User: The target is a Barstar family protein from Cyanophyceae.

Target sequence: MKPEYVLDGRRTTTLETFYAEVGQVLLNGQPWGENLDALHDVLRGDYGHLPETFRLVWQHTQVAQTALGYPHTIAQLTQRLRDCHPTVLIKTAWALRTALRGQGPTVYDWLVALIREHPNVELVLIE

Starting minibinder: NFEEVDELMEENDLKELGLDKDDQKKLKKILKSLVETKKKNDKAWIELAEILVDMADSVKKSGSKKIAKKFNKFLKQLKKILQ

Predicted complex (target, then binder):
Amino acid sequence: MKPEYVLDGRRTTTLETFYAEVGQVLLNGQPWGENLDALHDVLRGDYGHLPETFRLVWQHTQVAQTALGYPHTIAQLTQRLRDCHPTVLIKTAWALRTALRGQGPTVYDWLVALIREHPNVELVLIE
Amino acid sequence: NFEEVDELMEENDLKELGLDKDDQKKLKKILKSLVETKKKNDKAWIELAEILVDMADSVKKSGSKKIAKKFNKFLKQLKKILQ
């Protein structure tokens, strides 16, 4: 039987609280990198005792998807524009302009796509 | 700083990168606002993003490696100003 871990969409209403929920649920409160690159490492099992395969159930995704929508996406991309290396400045500016027009992926979409890149993780989205 | 904003690339260089005189004034105003507010003006960051995308489109349409190198130098100067 495949182990199951449950994320509560009511608690994952910003990228930062999503990272906190991952740390609590998947890593038993162990500190971790709390960025998208580090999230790949978590899902790959690099952070300790996660099973080789598991179910990841994200509940109340209608709450999470709304909270991680375009306003939050714009805020995240604006922060990235402030902090990014010059080599990715234009890519970041383009993403921000796209999000300002209500187009392209949201933070919710980034997270779903990232998790789905890991075939060892069975993602289950529950509204 | 403010002085580095005024010394940002010459008018003709910025014109080659796709900025007319009004856009150049707008860019300098945006950068001074970001320096003054210690980069905490989200509206100014958004306006800067719009200008940068327009410049990138202009550089791509030029097809010029020389203009692309000027653009990369501009981006490095921009990040230095905003450090």
């Amino acid at each position: 039987m495949k182990p199951e871990y449950v994320l509560d969409g009511r608690r994952t209403t910003t990228l930062e609280t999503f990272y906190a929920e991952v740390g609590q649920v998947l890593l038993n409160g162990q500190p971790w990198g709390e960025n998208l690159d580090a999230l790949h490492d978590v899902l790959r099992g690099d952070y300790g005792h996660l099973p080789e395969t598991f179910r990841l159930v994200w509940q109340h995704t209608q709450v999470a998807q709304t909270a991680l929508g375009y306003p939050h996406t714009i805020a995240q991309l604006t922060q990235r524009l402030r902090d990014c290396h010059p080599t990715v400045l234009i890519k970041t500016a383009w993403a921000l302009r796209t999000a300002l027009r209500g187009q392209g992926p949201t933070v919710y979409d980034w997270l779903v796509a990232l998790i789905r890149e890991h075939p060892n993780v069975e993602l289950v989205l529950i509204e | 700083n403010f002085e580095e904003v005024d010394e940002l690339m010459e008018e003709n260089d910025l014109k080659e990168l796709g900025l007319d005189k009004d856009d150049q004034k707008k860019l300098k105003k945006i950068l001074k606002s970001l320096v003054e507010t210690k980069k905490k003006n989200d509206k100014a960051w958004i306006e800067l993003a719009e200008i940068l995308v327009d410049m990138a489109d202009s550089v791509k349409k030029s097809g010029s490696k020389k203009i692309a190198k000027k653009f990369n130098k501009f981006l490095k100067q921009l990040k230095k100003i905003l450090q």

All structures and outcomes here are computed predictions, with no experiment behind them. What does L52→D do to the binder?

Expert: The modelled interface deteriorates sharply. L52, on binder helix 3, rests against the target's L89, while the aspartate variant cannot be placed reliably on the target. A charge beside that hydrocarbon side chain is probably costly, as it would lose water without gaining a partner. The starting design remains the template.

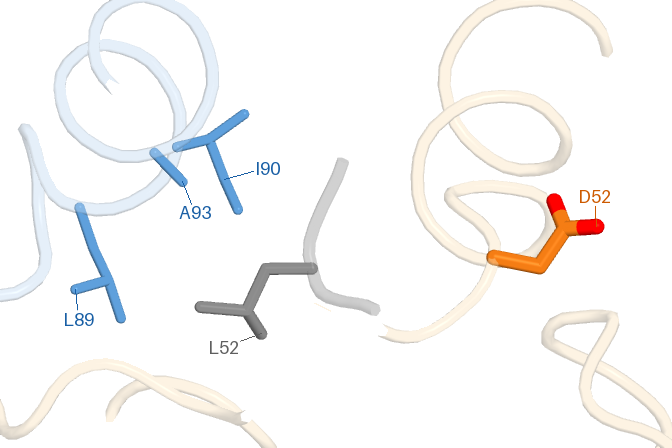
L52→D overlaid on the earlier pose near target L89, I90 and A93, with the old side chain gray, the new one orange and target residues blue. Here and below, any dashes link polar atoms that lie close in one sampled model; the text counts only contacts that most of the models share.

User: What about W45→N?

Expert: Predicted affinity is much lower. The tryptophan on helix 3 spans the target's T78, L81 and R82. Asparagine reaches only T78, and binder D42 loses its own contact with that threonine. A small amide apparently cannot replace the broad surface of the ring.

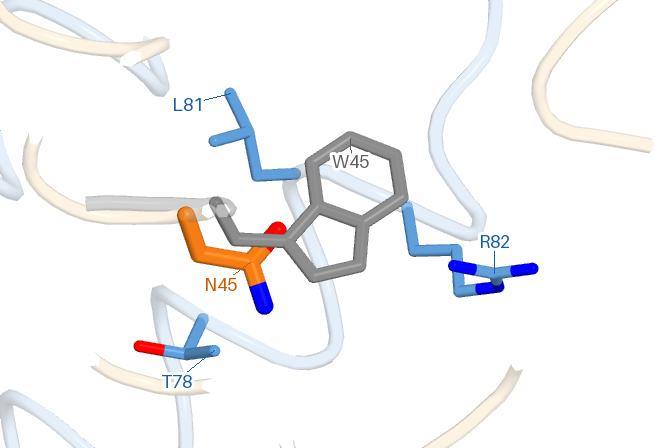
W45→N beside target T78, L81 and R82.

User: How does L75→W fare?

Expert: It is predicted to destabilize the complex greatly. On helix 4, leucine touches target I90, whereas tryptophan meets P86 and L89. Binder K79 loses its hydrogen bonds to the backbone of target L81 and R82, and binder E50 stops packing against target R97. The bulky ring may push its neighbours out of position.

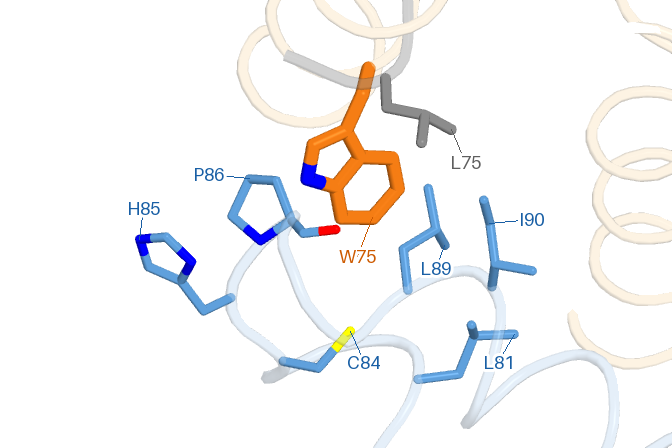
L75→W with target residues including P86, L89 and I90.

User: And W45→Q?

Expert: This variant is a far poorer predicted binder. Glutamine retains contact with target T78 and R82 but misses L81. Both amides give up that leucine, suggesting that covering it with a large hydrophobic face matters. W45 stays.

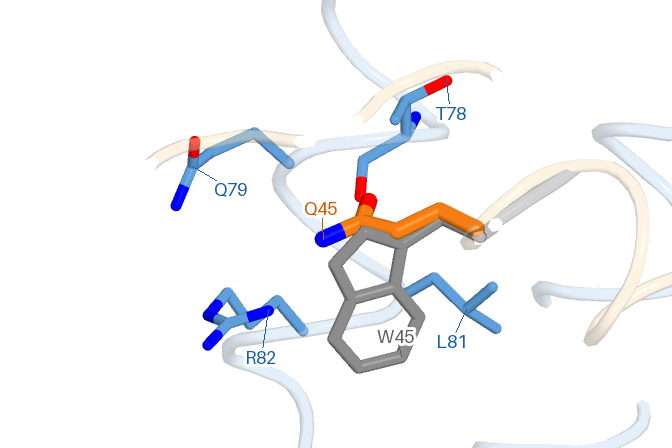
W45→Q beside target T78, Q79, L81 and R82.

User: What happens with D42→H?

Expert: Predicted affinity is lower. D42, on helix 3, touches target T78 and forms a salt bridge with R82. Histidine keeps the first contact but has no negative charge to offer the arginine, which likely explains the loss.

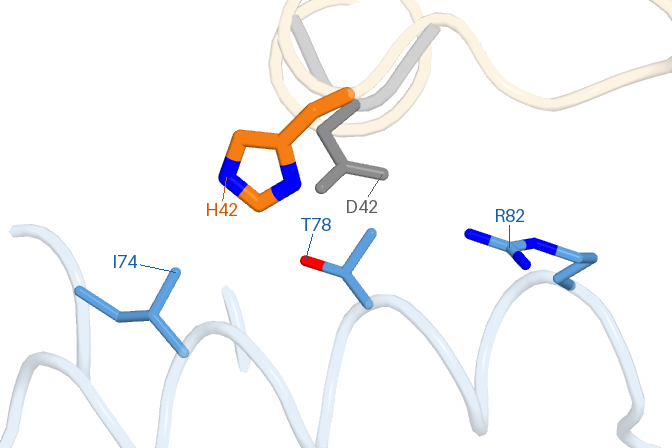
D42→H near target I74, T78 and R82.

User: What does N72→K do?

Expert: The modelled interface is essentially unchanged. Neither side chain at this helix 4 position makes lasting contact with the target, so the added charge has no evident partner there. The template keeps N72.

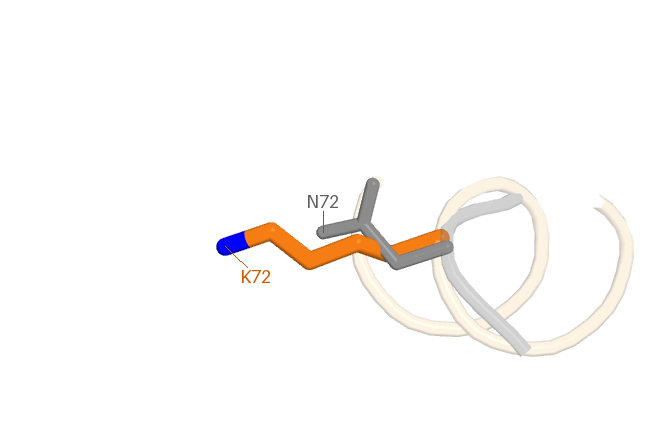
N72→K, with no target residue near enough to show.

User: How about K39→Y?

Expert: The modelled interface deteriorates. This loop lysine only grazes target R82, while the tyrosine hydrogen-bonds to it through its backbone. Elsewhere, binder D42 loses target T78, and binder K79 trades packing against target L89 for C84. Those shifts may outweigh the new bond.

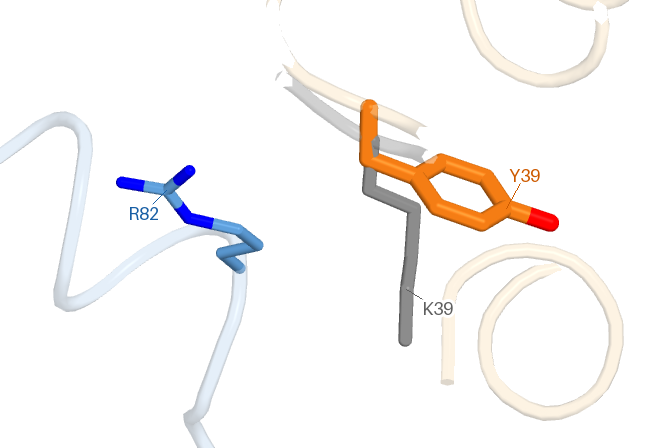
K39→Y beside target R82.

User: And K39→G?

Expert: This edit is predicted to stabilize the complex. Glycine replaces the lysine's glancing contact with a backbone hydrogen bond to target R82, without the losses seen with tyrosine. Having no side chain plausibly lets the loop make that bond without disturbing its neighbours. The template now carries G39.

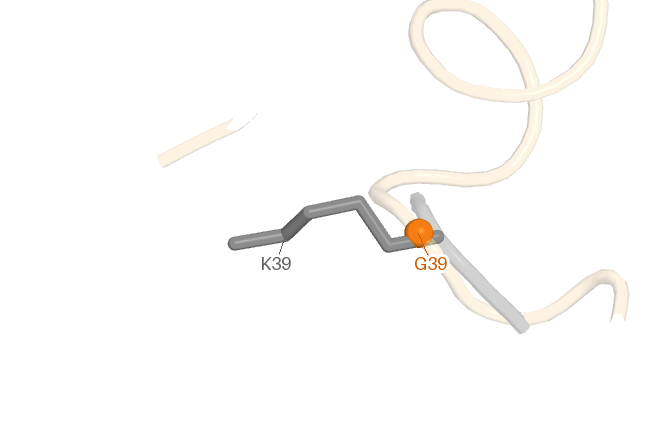
K39→G, with no target residue near enough to show.

User: What does L75→N do on that template?

Expert: Predicted affinity stays about level. L75 now touches target L89 and I90, and asparagine keeps only L89. Binder A56 also loses target I90, while binder K79 gains packing against target C84, perhaps in compensation. The template retains leucine.

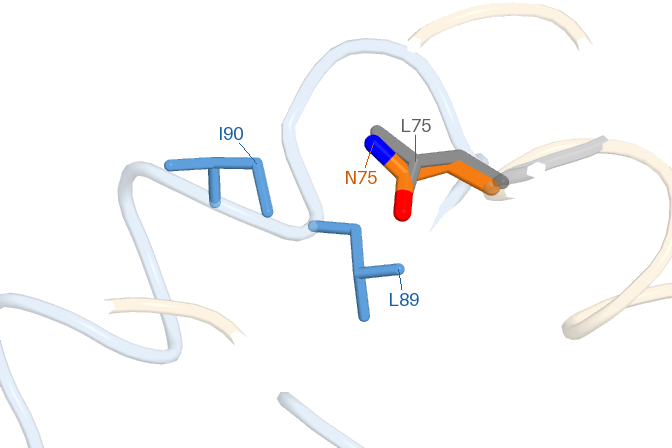
L75→N beside target L89 and I90.

User: How does K79→V turn out?

Expert: It makes a poorer predicted binder. From helix 4, lysine hydrogen-bonds to the backbone of target L81, R82 and C84 and lies against P86 and L89. Valine keeps only P86. The lysine's amino group probably caps the carbonyls exposed where the target's helix ends, which a short nonpolar side chain cannot do.

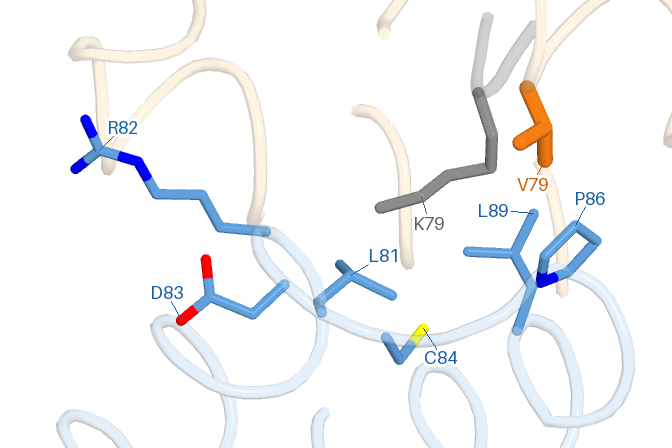
K79→V with target residues including L81, R82, C84 and P86.

User: What about A56→T?

Expert: It is predicted to destabilize the complex. Both residues sit on helix 3 against target I90, so the contacts do not explain the difference. Threonine's branched side chain may suit the helix less well than alanine does.

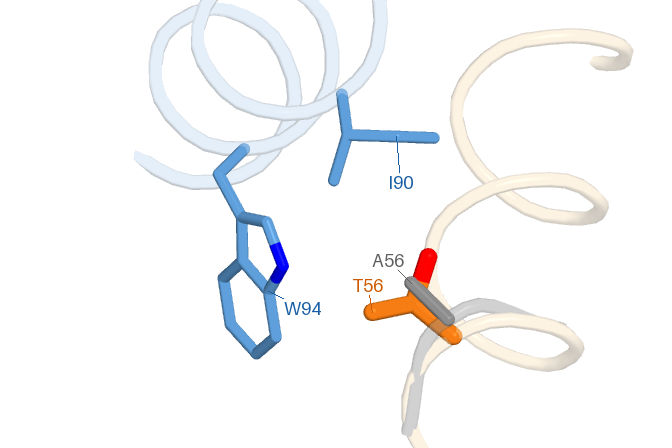
A56→T near target I90 and W94.

User: What is the effect of L17→M?

Expert: Predicted affinity hardly moves. This binder loop position has no consistent contact with the target as either leucine or methionine, and the edit is not carried forward.

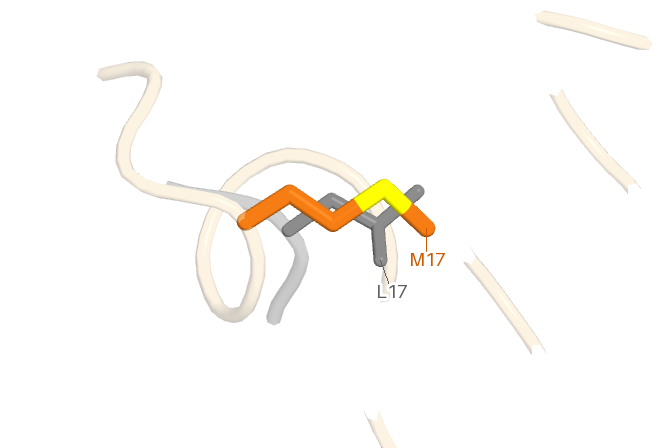
L17→M, with no target residue near enough to show.

User: And A49→L?

Expert: The modelled interface deteriorates severely. The alanine on helix 3 nestles against target A93 and L96, and with leucine no dependable binding arrangement emerges. The helices likely approach so closely here that there is room for little more than a methyl group.

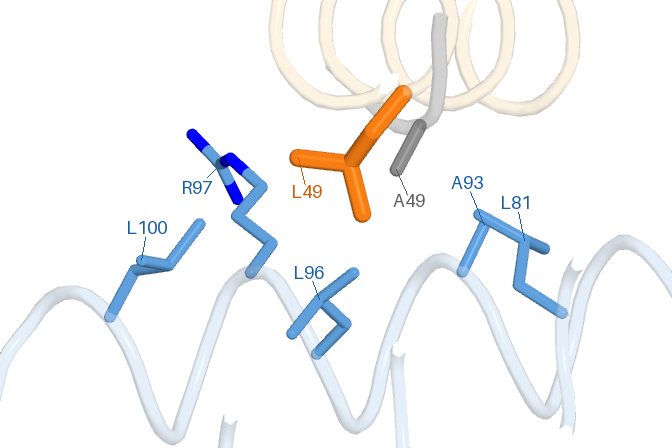
A49→L with target residues including A93, L96 and L100.

User: How does L52→K fare?

Expert: Predicted affinity is far lower. Leucine's contact with target L89 gives way to a complex whose geometry is uncertain. Since both charges fare badly here, the position appears to need a nonpolar side chain, and L52 stays.

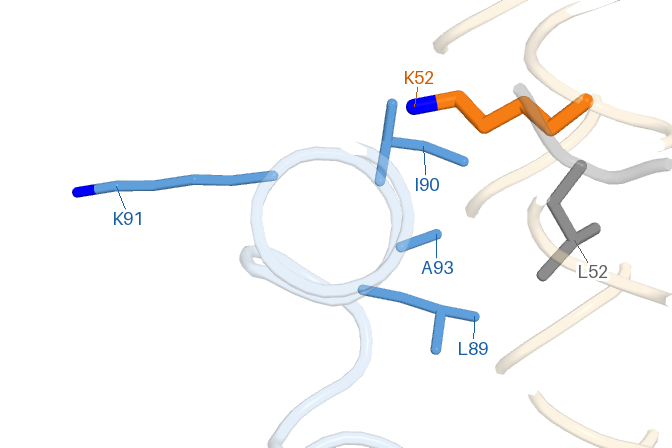
L52→K overlaid on the earlier pose near target L89, I90, K91 and A93.

User: What happens with L75→M?

Expert: The variant is a much poorer predicted binder. Methionine touches target L89 and I90 just as leucine does, but binder K79 loses its contact with L89 and its hydrogen bond to the target's L81 backbone. Tryptophan also costs that bond, while the tolerated asparagine does not. Longer side chains here may therefore interfere with K79.

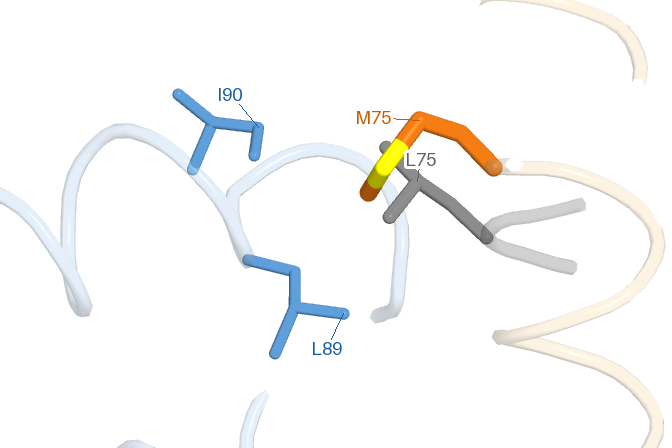
L75→M beside target L89 and I90.

User: What about I46→Y?

Expert: The modelled interface improves. Isoleucine on helix 3 reaches only target L100, whereas tyrosine also covers I74 and T78. Binder E50 gains a salt bridge with target R101 and binder L52 picks up target A93, though binder D42 loses T78. The longer aromatic side chain seems to bridge the two target helices and seat the binder more snugly. Y46 joins the template.

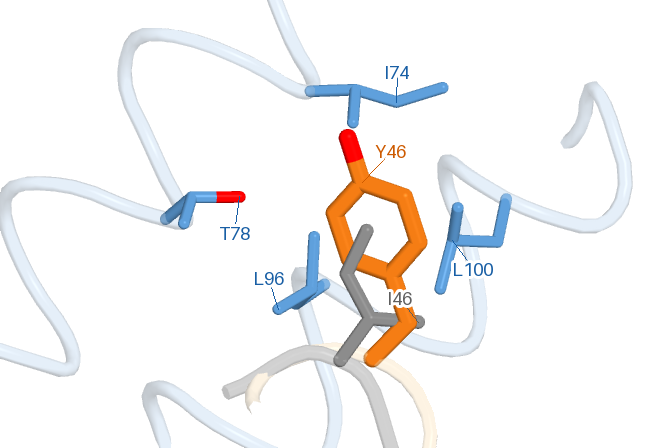
I46→Y among target I74, T78, L96 and L100.

User: Which design is best overall?

Expert: The one carrying K39→G and I46→Y, a far better predicted binder than the start, with a confidently modelled interface.

Its sequence: NFEEVDELMEENDLKELGLDKDDQKKLKKILKSLVETKGKNDKAWYELAEILVDMADSVKKSGSKKIAKKFNKFLKQLKKILQ

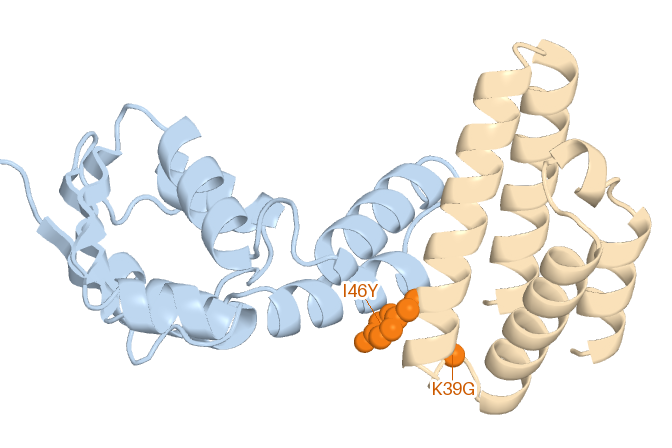
The whole final complex, with the target pale blue, the binder pale orange and the changes at positions 39 and 46 as orange spheres.

User: What does this target want from a binder?

Expert: The predictions favor a hydrophobic face on helix 3 with side chains sized to fit. Aromatics suit positions 45 and 46, together covering target I74, T78, L81, R82 and L100. Alanine suits 49 and 56, and leucine at 52 meets target L89 and A93. Binder V53 and F71 add packing, though no variant tests them.

Around that face, the predictions favor polar anchors: the binder's G39 backbone and acidic D42 for target R82, and lysine at 79 for the target backbone at L81, R82 and C84. Binder E50 and D54, also untested, pair with target R101 and R97 respectively.

They disfavor charge at 52, amides at 45, larger residues at 49 and 56, tyrosine at 39, methionine or tryptophan at 75, and removing the charged side chains at 42 and 79.